The target is a type II toxin-antitoxin system RelE/ParE family toxin from Roseburia inulinivorans, or possibly one domain of it: MFKIIFYEDKNGKCELQRYLIELKRKADNGNKNARINLNKIVAYIDMLEEMGTRIGEPITKHLYGEIWELRPQGNRILYAYYENDTFILLHHFKKKTRKTPKRELEKAVNNLQDYRERMEK

The starting binder is a nanobody, numbered sequentially rather than by an antibody scheme: QVQLQESGGGLVQAGGSLRLSCAASGSTFIIIHMGWYRQAPGKEREFVAGIDEDDDTYYADSVKGRFTISRDNDTVYLQMNSLKPEDTAVYYCAALIENEDEDFYPRLYWGQGTQVTVSS

Folding the sequences together gives this model.
Amino acid sequence: MFKIIFYEDKNGKCELQRYLIELKRKADNGNKNARINLNKIVAYIDMLEEMGTRIGEPITKHLYGEIWELRPQGNRILYAYYENDTFILLHHFKKKTRKTPKRELEKAVNNLQDYRERMEK
Amino acid sequence: QVQLQESGGGLVQAGGSLRLSCAASGSTFIIIHMGWYRQAPGKEREFVAGIDEDDDTYYADSVKGRFTISRDNDTVYLQMNSLKPEDTAVYYCAALIENEDEDFYPRLYWGQGTQVTVSS
Repeated sequence: MFKIIFYEDKNGKCELQRYLIELKRKADNGNKNARINLNKIVAYIDMLEEMGTRIGEPITKHLYGEIWELRPQGNRILYAYYENDTFILLHHFKKKTRKTPKRELEKAVNNLQDYRERMEK
Repeated sequence: QVQLQESGGGLVQAGGSLRLSCAASGSTFIIIHMGWYRQAPGKEREFVAGIDEDDDTYYADSVKGRFTISRDNDTVYLQMNSLKPEDTAVYYCAALIENEDEDFYPRLYWGQGTQVTVSS
């Protein structure tokens, strides 16, 4: 069993959490596609919590260096292992291409560096 | 309630072949992915092979070129060729399944496992 942390920037903002809250709002108002999307994202995070990267493809995939990718259909969540059996969810984006765009990977790398600098004090 | 039932395990000599099958049964469900995992004694369960809703296939590096996953409706198969003693494990079928009664929340279901033993 792993611990899951959502990355927050220096202002306490977490874009993934804001996205999930908006999905829930739409789903609670009857949007069936938002409900399905929300449920897939939550289920993939739960599987990461239970099994870590041993889940395997197509559910998760190693990208580059420390960065891994959860692959809920239509969405991608970039994450990394952080000490003590912890994964940190760094960046979310909607899938538009088969390969992860370089800019999205760079955002995850930058967020991981920011987290380490602020939390290791 | 969804149930997964594996079959096809057994004892085989190194270099031999086995074919595992796993059938999903139950009331109403939608299968998103099916796959195979294995667990050797004293080790954690690990991914072996998977097949998604578009019939794209995925393999652990240790089995690529030797194992083939395929699917026919609610049944998934694992053809295991060129077996090695290192392949000895309990093999588990897994399926990621949505159920309308749970607002299509996907859940990972597991079979009971089938023993594969590869002797030297």

The site spans helical target residues from Lys32 to Ile55 and loop residues including Glu57, Pro58 and Ile59. The binder's CDR3 lies along the helical part, while its framework and other loops reach the region around Pro58. Every structure and effect here comes from prediction, with no binding measured. Each candidate adds mutations to the best design so far, called the reference.

## Position 97

What does isoleucine 97 to leucine do? The modelled interaction gets stronger, and this candidate becomes the reference. Neither side chain steadily touches the target, but the neighboring binder Leu96 gains contact with target Ile59, so the effect may be indirect.

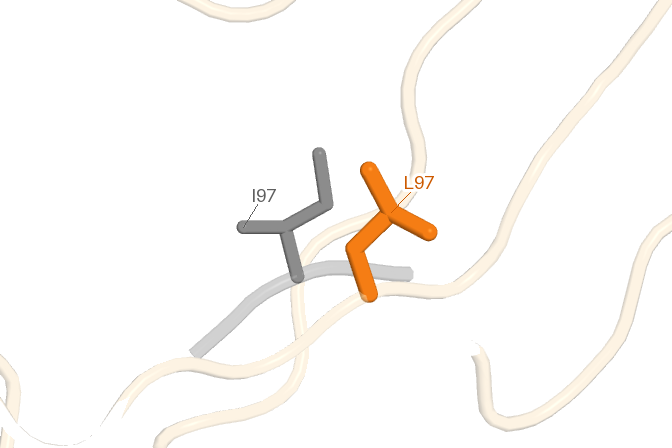
Isoleucine 97 to leucine, with no target residue near enough to draw; close-ups show old side chains in gray, new ones in orange and target residues in blue. Here and below, any dashes link polar atoms that lie close in one sampled model; the discussion ignores those that don't recur across predictions.

## Positions 58, 98 and 103

What follows from tyrosine 58 to histidine, glutamate 98 to leucine and aspartate 103 to glutamate? The modelled interaction becomes much weaker. In the reference, binder Tyr58 rests on target Glu57 and Pro58, binder Glu98 pairs with target Lys40, and binder Asp103 meets target Arg35 and Asn39. The candidate cannot be placed reliably, and no single mutation can be blamed.

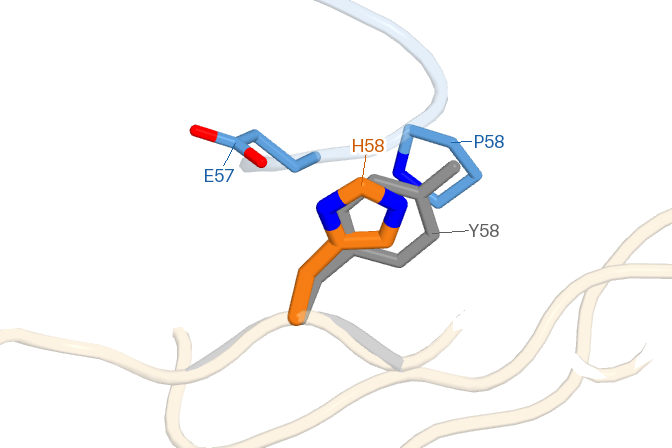
Tyrosine 58 to histidine, overlaid on the earlier pose, with target Glu57 and Pro58.

## Position 56

Does aspartate 56 to asparagine matter? The modelled interaction is essentially unchanged, so the reference stays. Removing the charge ends a salt bridge to target Arg98, which apparently contributes little.

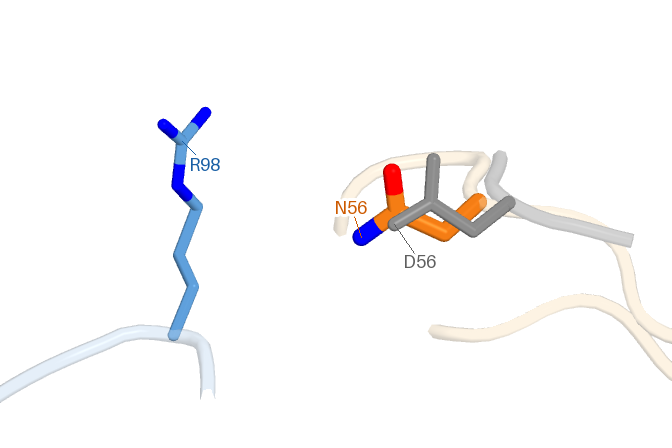
Aspartate 56 to asparagine, with target Arg98.

## Positions 33, 102 and 106

How about histidine 33 to tyrosine, glutamate 102 to leucine and proline 106 to isoleucine? Together they strengthen the modelled interaction, and all are carried forward. In CDR1, Tyr33 extends the histidine's contact with target Pro58 to Ile59. In CDR3, Ile106 adds target Asn39 to the proline's Lys40 and Ala43, while Leu102 gives up a faint contact with Asn39.

Elsewhere, binder Asp103 gains a salt bridge to target Arg35, binder Arg45 reaches target Met51, and binder Glu98 trades target Lys40 for Ile36. Binder Phe47 and Leu96 lose target Glu57 and Ile59, respectively. Broader packing may help, but the credit belongs to the group.

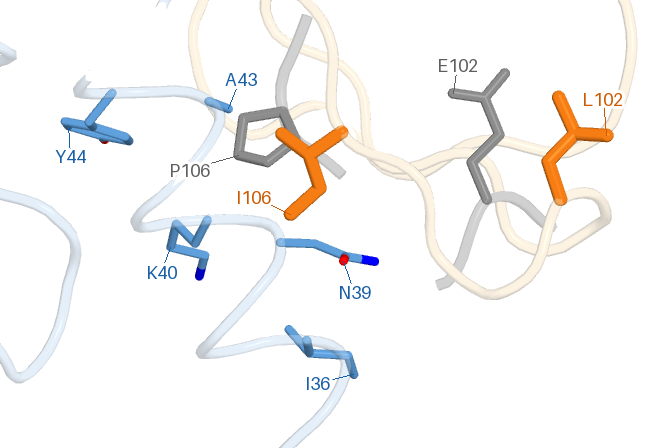
Proline 106 to isoleucine and glutamate 102 to leucine, with target Ile36, Asn39, Lys40, Ala43 and Tyr44.

## Position 106

What happens with isoleucine 106 to valine? The modelled interaction holds about level, and isoleucine stays. Valine reaches the same target residues, Asn39, Lys40 and Ala43, so the extra carbon seems dispensable.

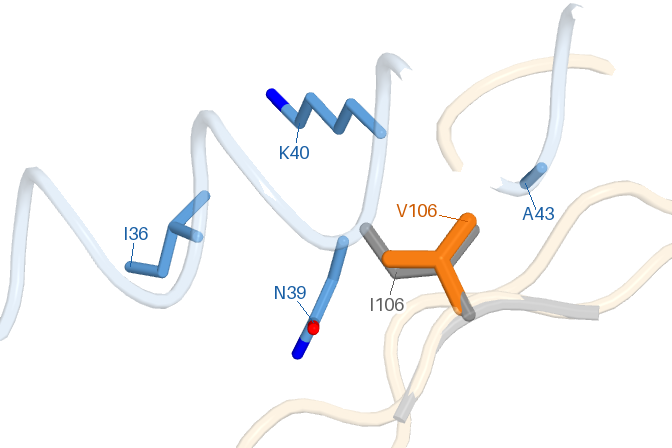
Isoleucine 106 to valine, with target Ile36, Asn39, Lys40 and Ala43.

## Position 103

And aspartate 103 to glycine? This greatly weakens the modelled interaction. Binder Asp103 packs and pairs with target Arg35, and its backbone hydrogen-bonds to target Asn39. With glycine, no dependable pose emerges, perhaps because the charge is gone and the loop is more flexible.

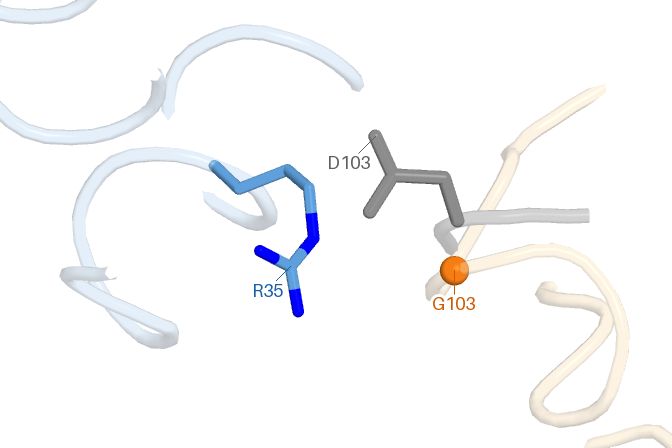
Aspartate 103 to glycine, with target Arg35.

## Positions 33, 103 and 105

What comes of tyrosine 33 to phenylalanine, aspartate 103 to asparagine and tyrosine 105 to phenylalanine? A far weaker modelled interaction results. Both phenylalanines keep their predecessors' contacts, but neutral Asn103 only grazes target Arg35 and Asn39. Binder Arg45 and Glu98 also lose their packing. The missing charge is the likeliest cause, though it is not isolated.

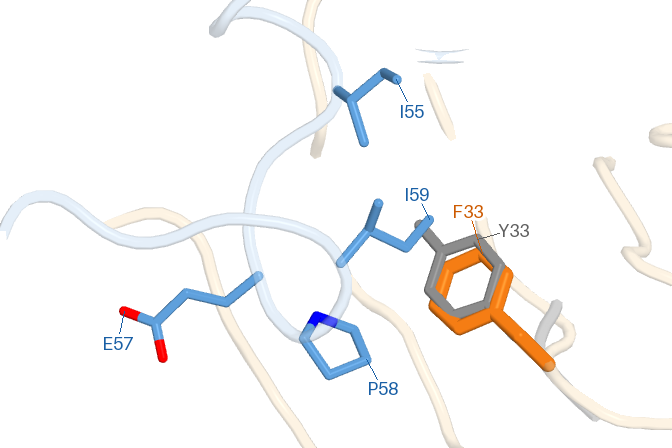
Tyrosine 33 to phenylalanine, with target Ile55, Glu57, Pro58 and Ile59.

## Another residue at 103

How does aspartate 103 to tyrosine fare? The modelled interaction weakens sharply. The ring still lies against target Arg35, but the salt bridge and the backbone bond to target Asn39 vanish, as does packing by binder Arg45 and Glu98. Bulk apparently cannot replace these polar links.

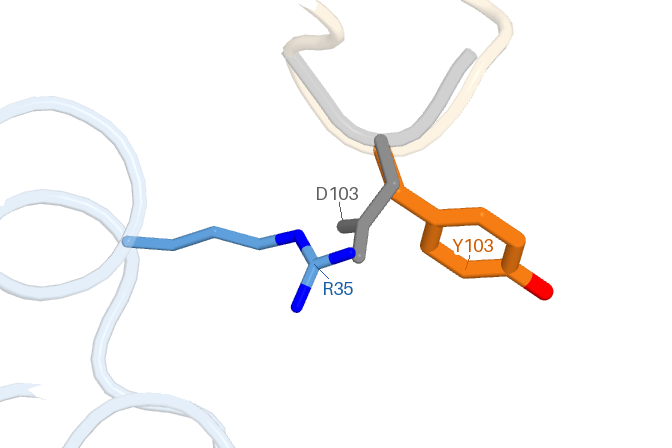
Aspartate 103 to tyrosine, with target Arg35.

## Positions 96, 103 and 104

What about leucine 96 to isoleucine, aspartate 103 to serine and phenylalanine 104 to valine? The candidate's modelled interaction is much weaker. Binder Ile96 retains target Tyr44 and Met47, but Ser103 has no stable contact. Binder Phe104 covers target Lys32, Arg35 and Ile36 and bonds to Asn39 through its backbone, whereas valine merely brushes Asn39. The damage probably lies at 103 and 104.

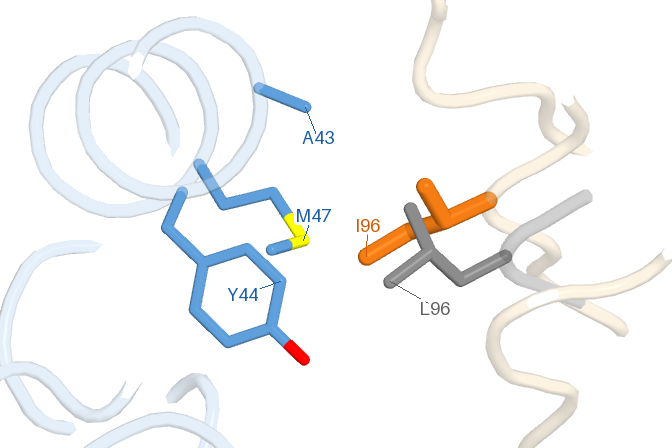
Leucine 96 to isoleucine, with target Ala43, Tyr44 and Met47.

## Position 33

What is the effect of tyrosine 33 to serine? The modelled interaction gets far weaker. The tyrosine covers target Pro58 and Ile59, and with serine the binder's placement becomes uncertain. Histidine, tyrosine and phenylalanine all reach Pro58, suggesting that this patch needs a ring's broad surface.

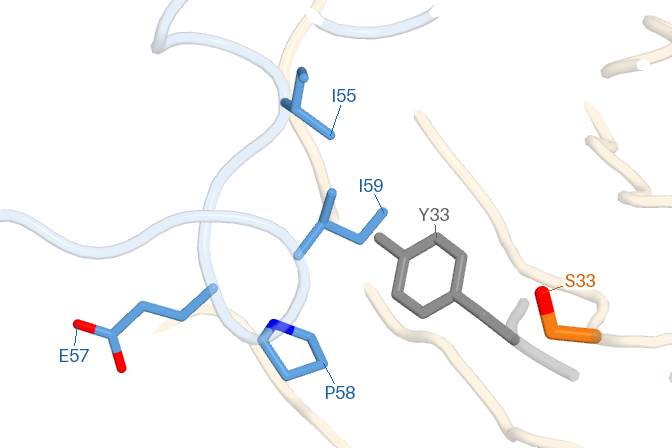
Tyrosine 33 to serine, with target Ile55, Glu57, Pro58 and Ile59.

## Positions 32, 104 and 108

Where do isoleucine 32 to leucine, phenylalanine 104 to isoleucine and leucine 108 to tyrosine lead? They leave the modelled interaction much weaker. Binder position 32 remains marginal, and Ile104 loses target Arg35. Binder Tyr108 keeps target Met47, adds Asp46 and hydrogen-bonds to Glu50, yet binder Leu96, Glu98 and Asp103 all lose packing contacts. The gains may come at the expense of how CDR3 sits.

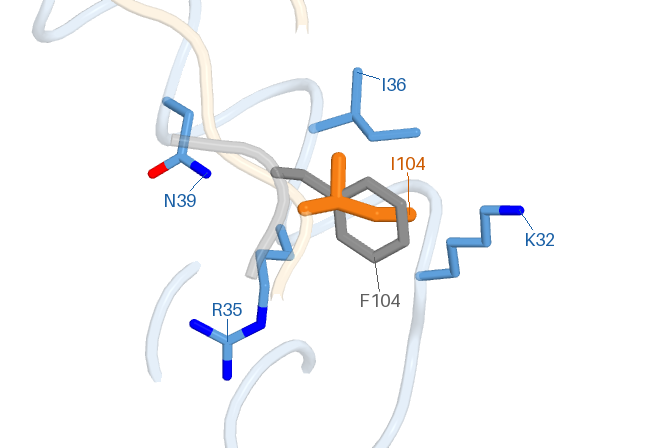
Phenylalanine 104 to isoleucine, with target Lys32, Arg35, Ile36 and Asn39.

## Positions 53, 98 and 104

What do glutamate 53 to asparagine, glutamate 98 to tyrosine and phenylalanine 104 to alanine bring? The modelled interaction is greatly weakened. Binder Asn53 loses a light touch on target Gln73, while Tyr98 keeps target Ile36. Binder Ala104 retains only its backbone bond to target Asn39, and Asp103 loses its own, along with its packing on target Arg35. Removing the ring may unsettle this stretch.

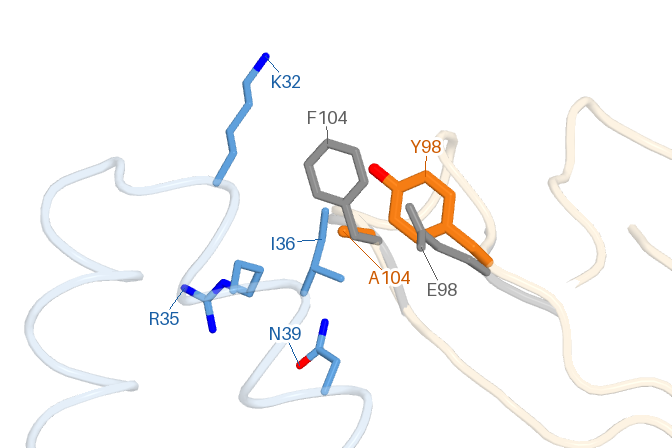
Phenylalanine 104 to alanine and glutamate 98 to tyrosine, with target Lys32, Arg35, Ile36 and Asn39.

## Positions 98, 99 and 104

How do glutamate 98 to leucine, asparagine 99 to leucine and phenylalanine 104 to aspartate fare? The modelled interaction grows stronger, making this the new reference. Binder Leu98 offers target Ile36 a nonpolar partner, and position 99 still makes no lasting contact. Binder Asp104 gives up target Lys32 but keeps Ile36 and the backbone bond to Asn39. It also takes over the salt bridge to target Arg35 from Asp103, whose backbone now bonds to that arginine.

The ring at 104 is therefore replaceable in this setting. Charge may supply what valine, isoleucine and alanine cannot, although none of these substitutions is tested alone.

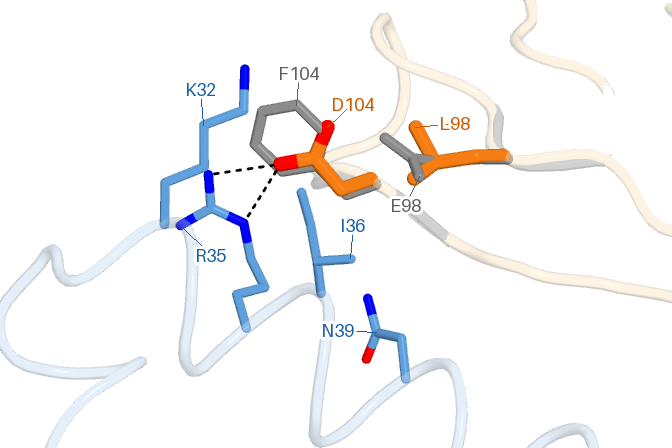
Phenylalanine 104 to aspartate and glutamate 98 to leucine, with target Lys32, Arg35, Ile36 and Asn39.

## Positions 58, 105 and 108

What results from tyrosine 58 to methionine, tyrosine 105 to leucine and leucine 108 to aspartate? The modelled interaction drops steeply. No trustworthy pose remains to inspect. The mutations remove the ring against target Glu57 and Pro58, alter a residue skimming target Asn39, and put a charge where leucine meets target Met47. Any could contribute.

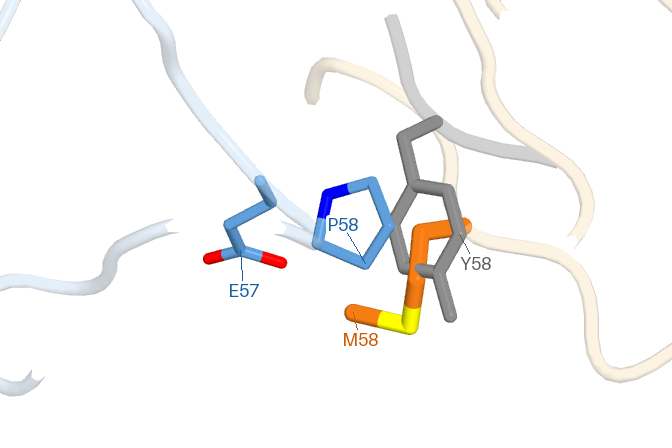
Tyrosine 58 to methionine, with target Glu57 and Pro58.

## Position 96

How does leucine 96 to glutamine play out? It makes the modelled interaction far weaker. Glutamine keeps target Tyr44 but loses Met47, and binder Arg45 leaves target Met51. A new salt bridge from binder Glu53 to target Lys40 does not compensate. A polar amide seems ill suited to this hydrophobic patch.

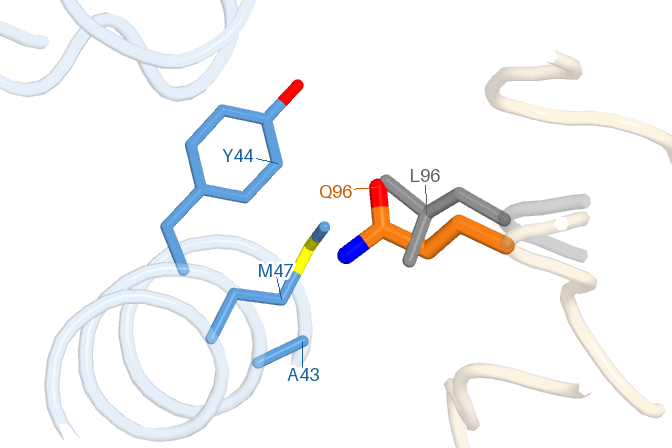
Leucine 96 to glutamine, with target Ala43, Tyr44 and Met47.

## Position 106 revisited

What does isoleucine 106 to valine do in the present reference? Again the modelled interaction barely changes, and isoleucine is retained. Contacts with target Asn39, Lys40 and Ala43 persist, and binder Ile32 gains Lys40 without evident benefit.

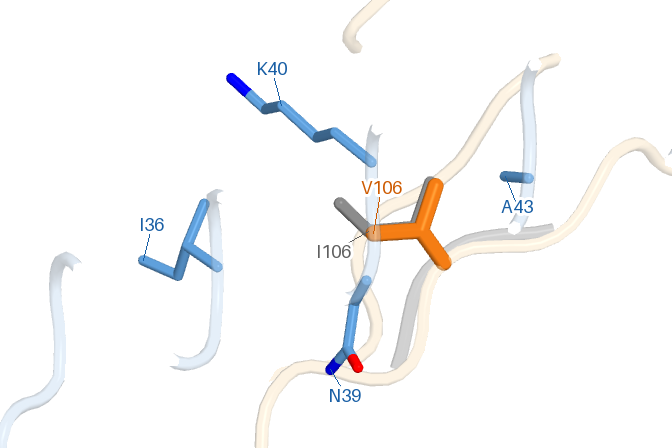
Isoleucine 106 to valine, with target Ile36, Asn39, Lys40 and Ala43.

## What the target wants

The best design has a confidently predicted interface and a far stronger modelled interaction than the start. It carries Tyr33, Leu97, Leu98, Leu99, Leu102, Asp104 and Ile106: QVQLQESGGGLVQAGGSLRLSCAASGSTFIIIYMGWYRQAPGKEREFVAGIDEDDDTYYADSVKGRFTISRDNDTVYLQMNSLKPEDTAVYYCAALLLLEDLDDYIRLYWGQGTQVTVSS

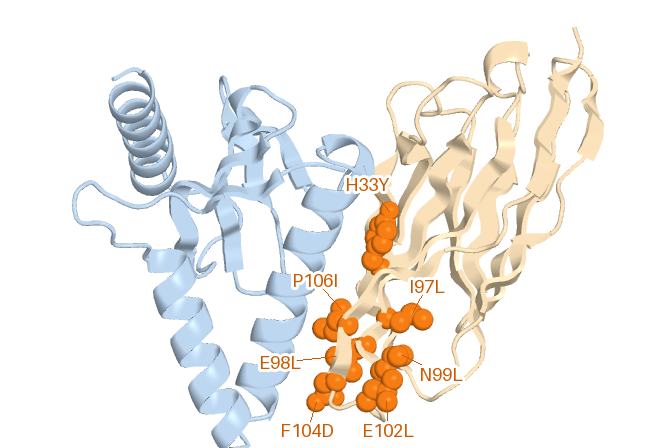
The final complex, with the target in pale blue, the binder in pale orange and side chains that differ from the start as orange spheres.

The predictions favor an acidic partner for target Arg35, with aspartates at binder 103 and 104 and backbone bonds to target Arg35 and Asn39. Around this, they favor nonpolar packing: binder Leu96 on target Tyr44 and Met47, Leu98 on target Ile36, Leu108 on target Met47, and isoleucine or valine at 106 against target Ala43.

Target Pro58 appears to suit rings at binder 33 and 58, though 58 is never varied alone. Binder Tyr37, Glu44, Arg45, Phe47 and Trp110 engage the target from Met51 to Gly56, but remain untested.

The predictions argue against replacing Asp103, shrinking 33 to serine or making 96 polar, and against accepting new peripheral contacts at the cost of central packing.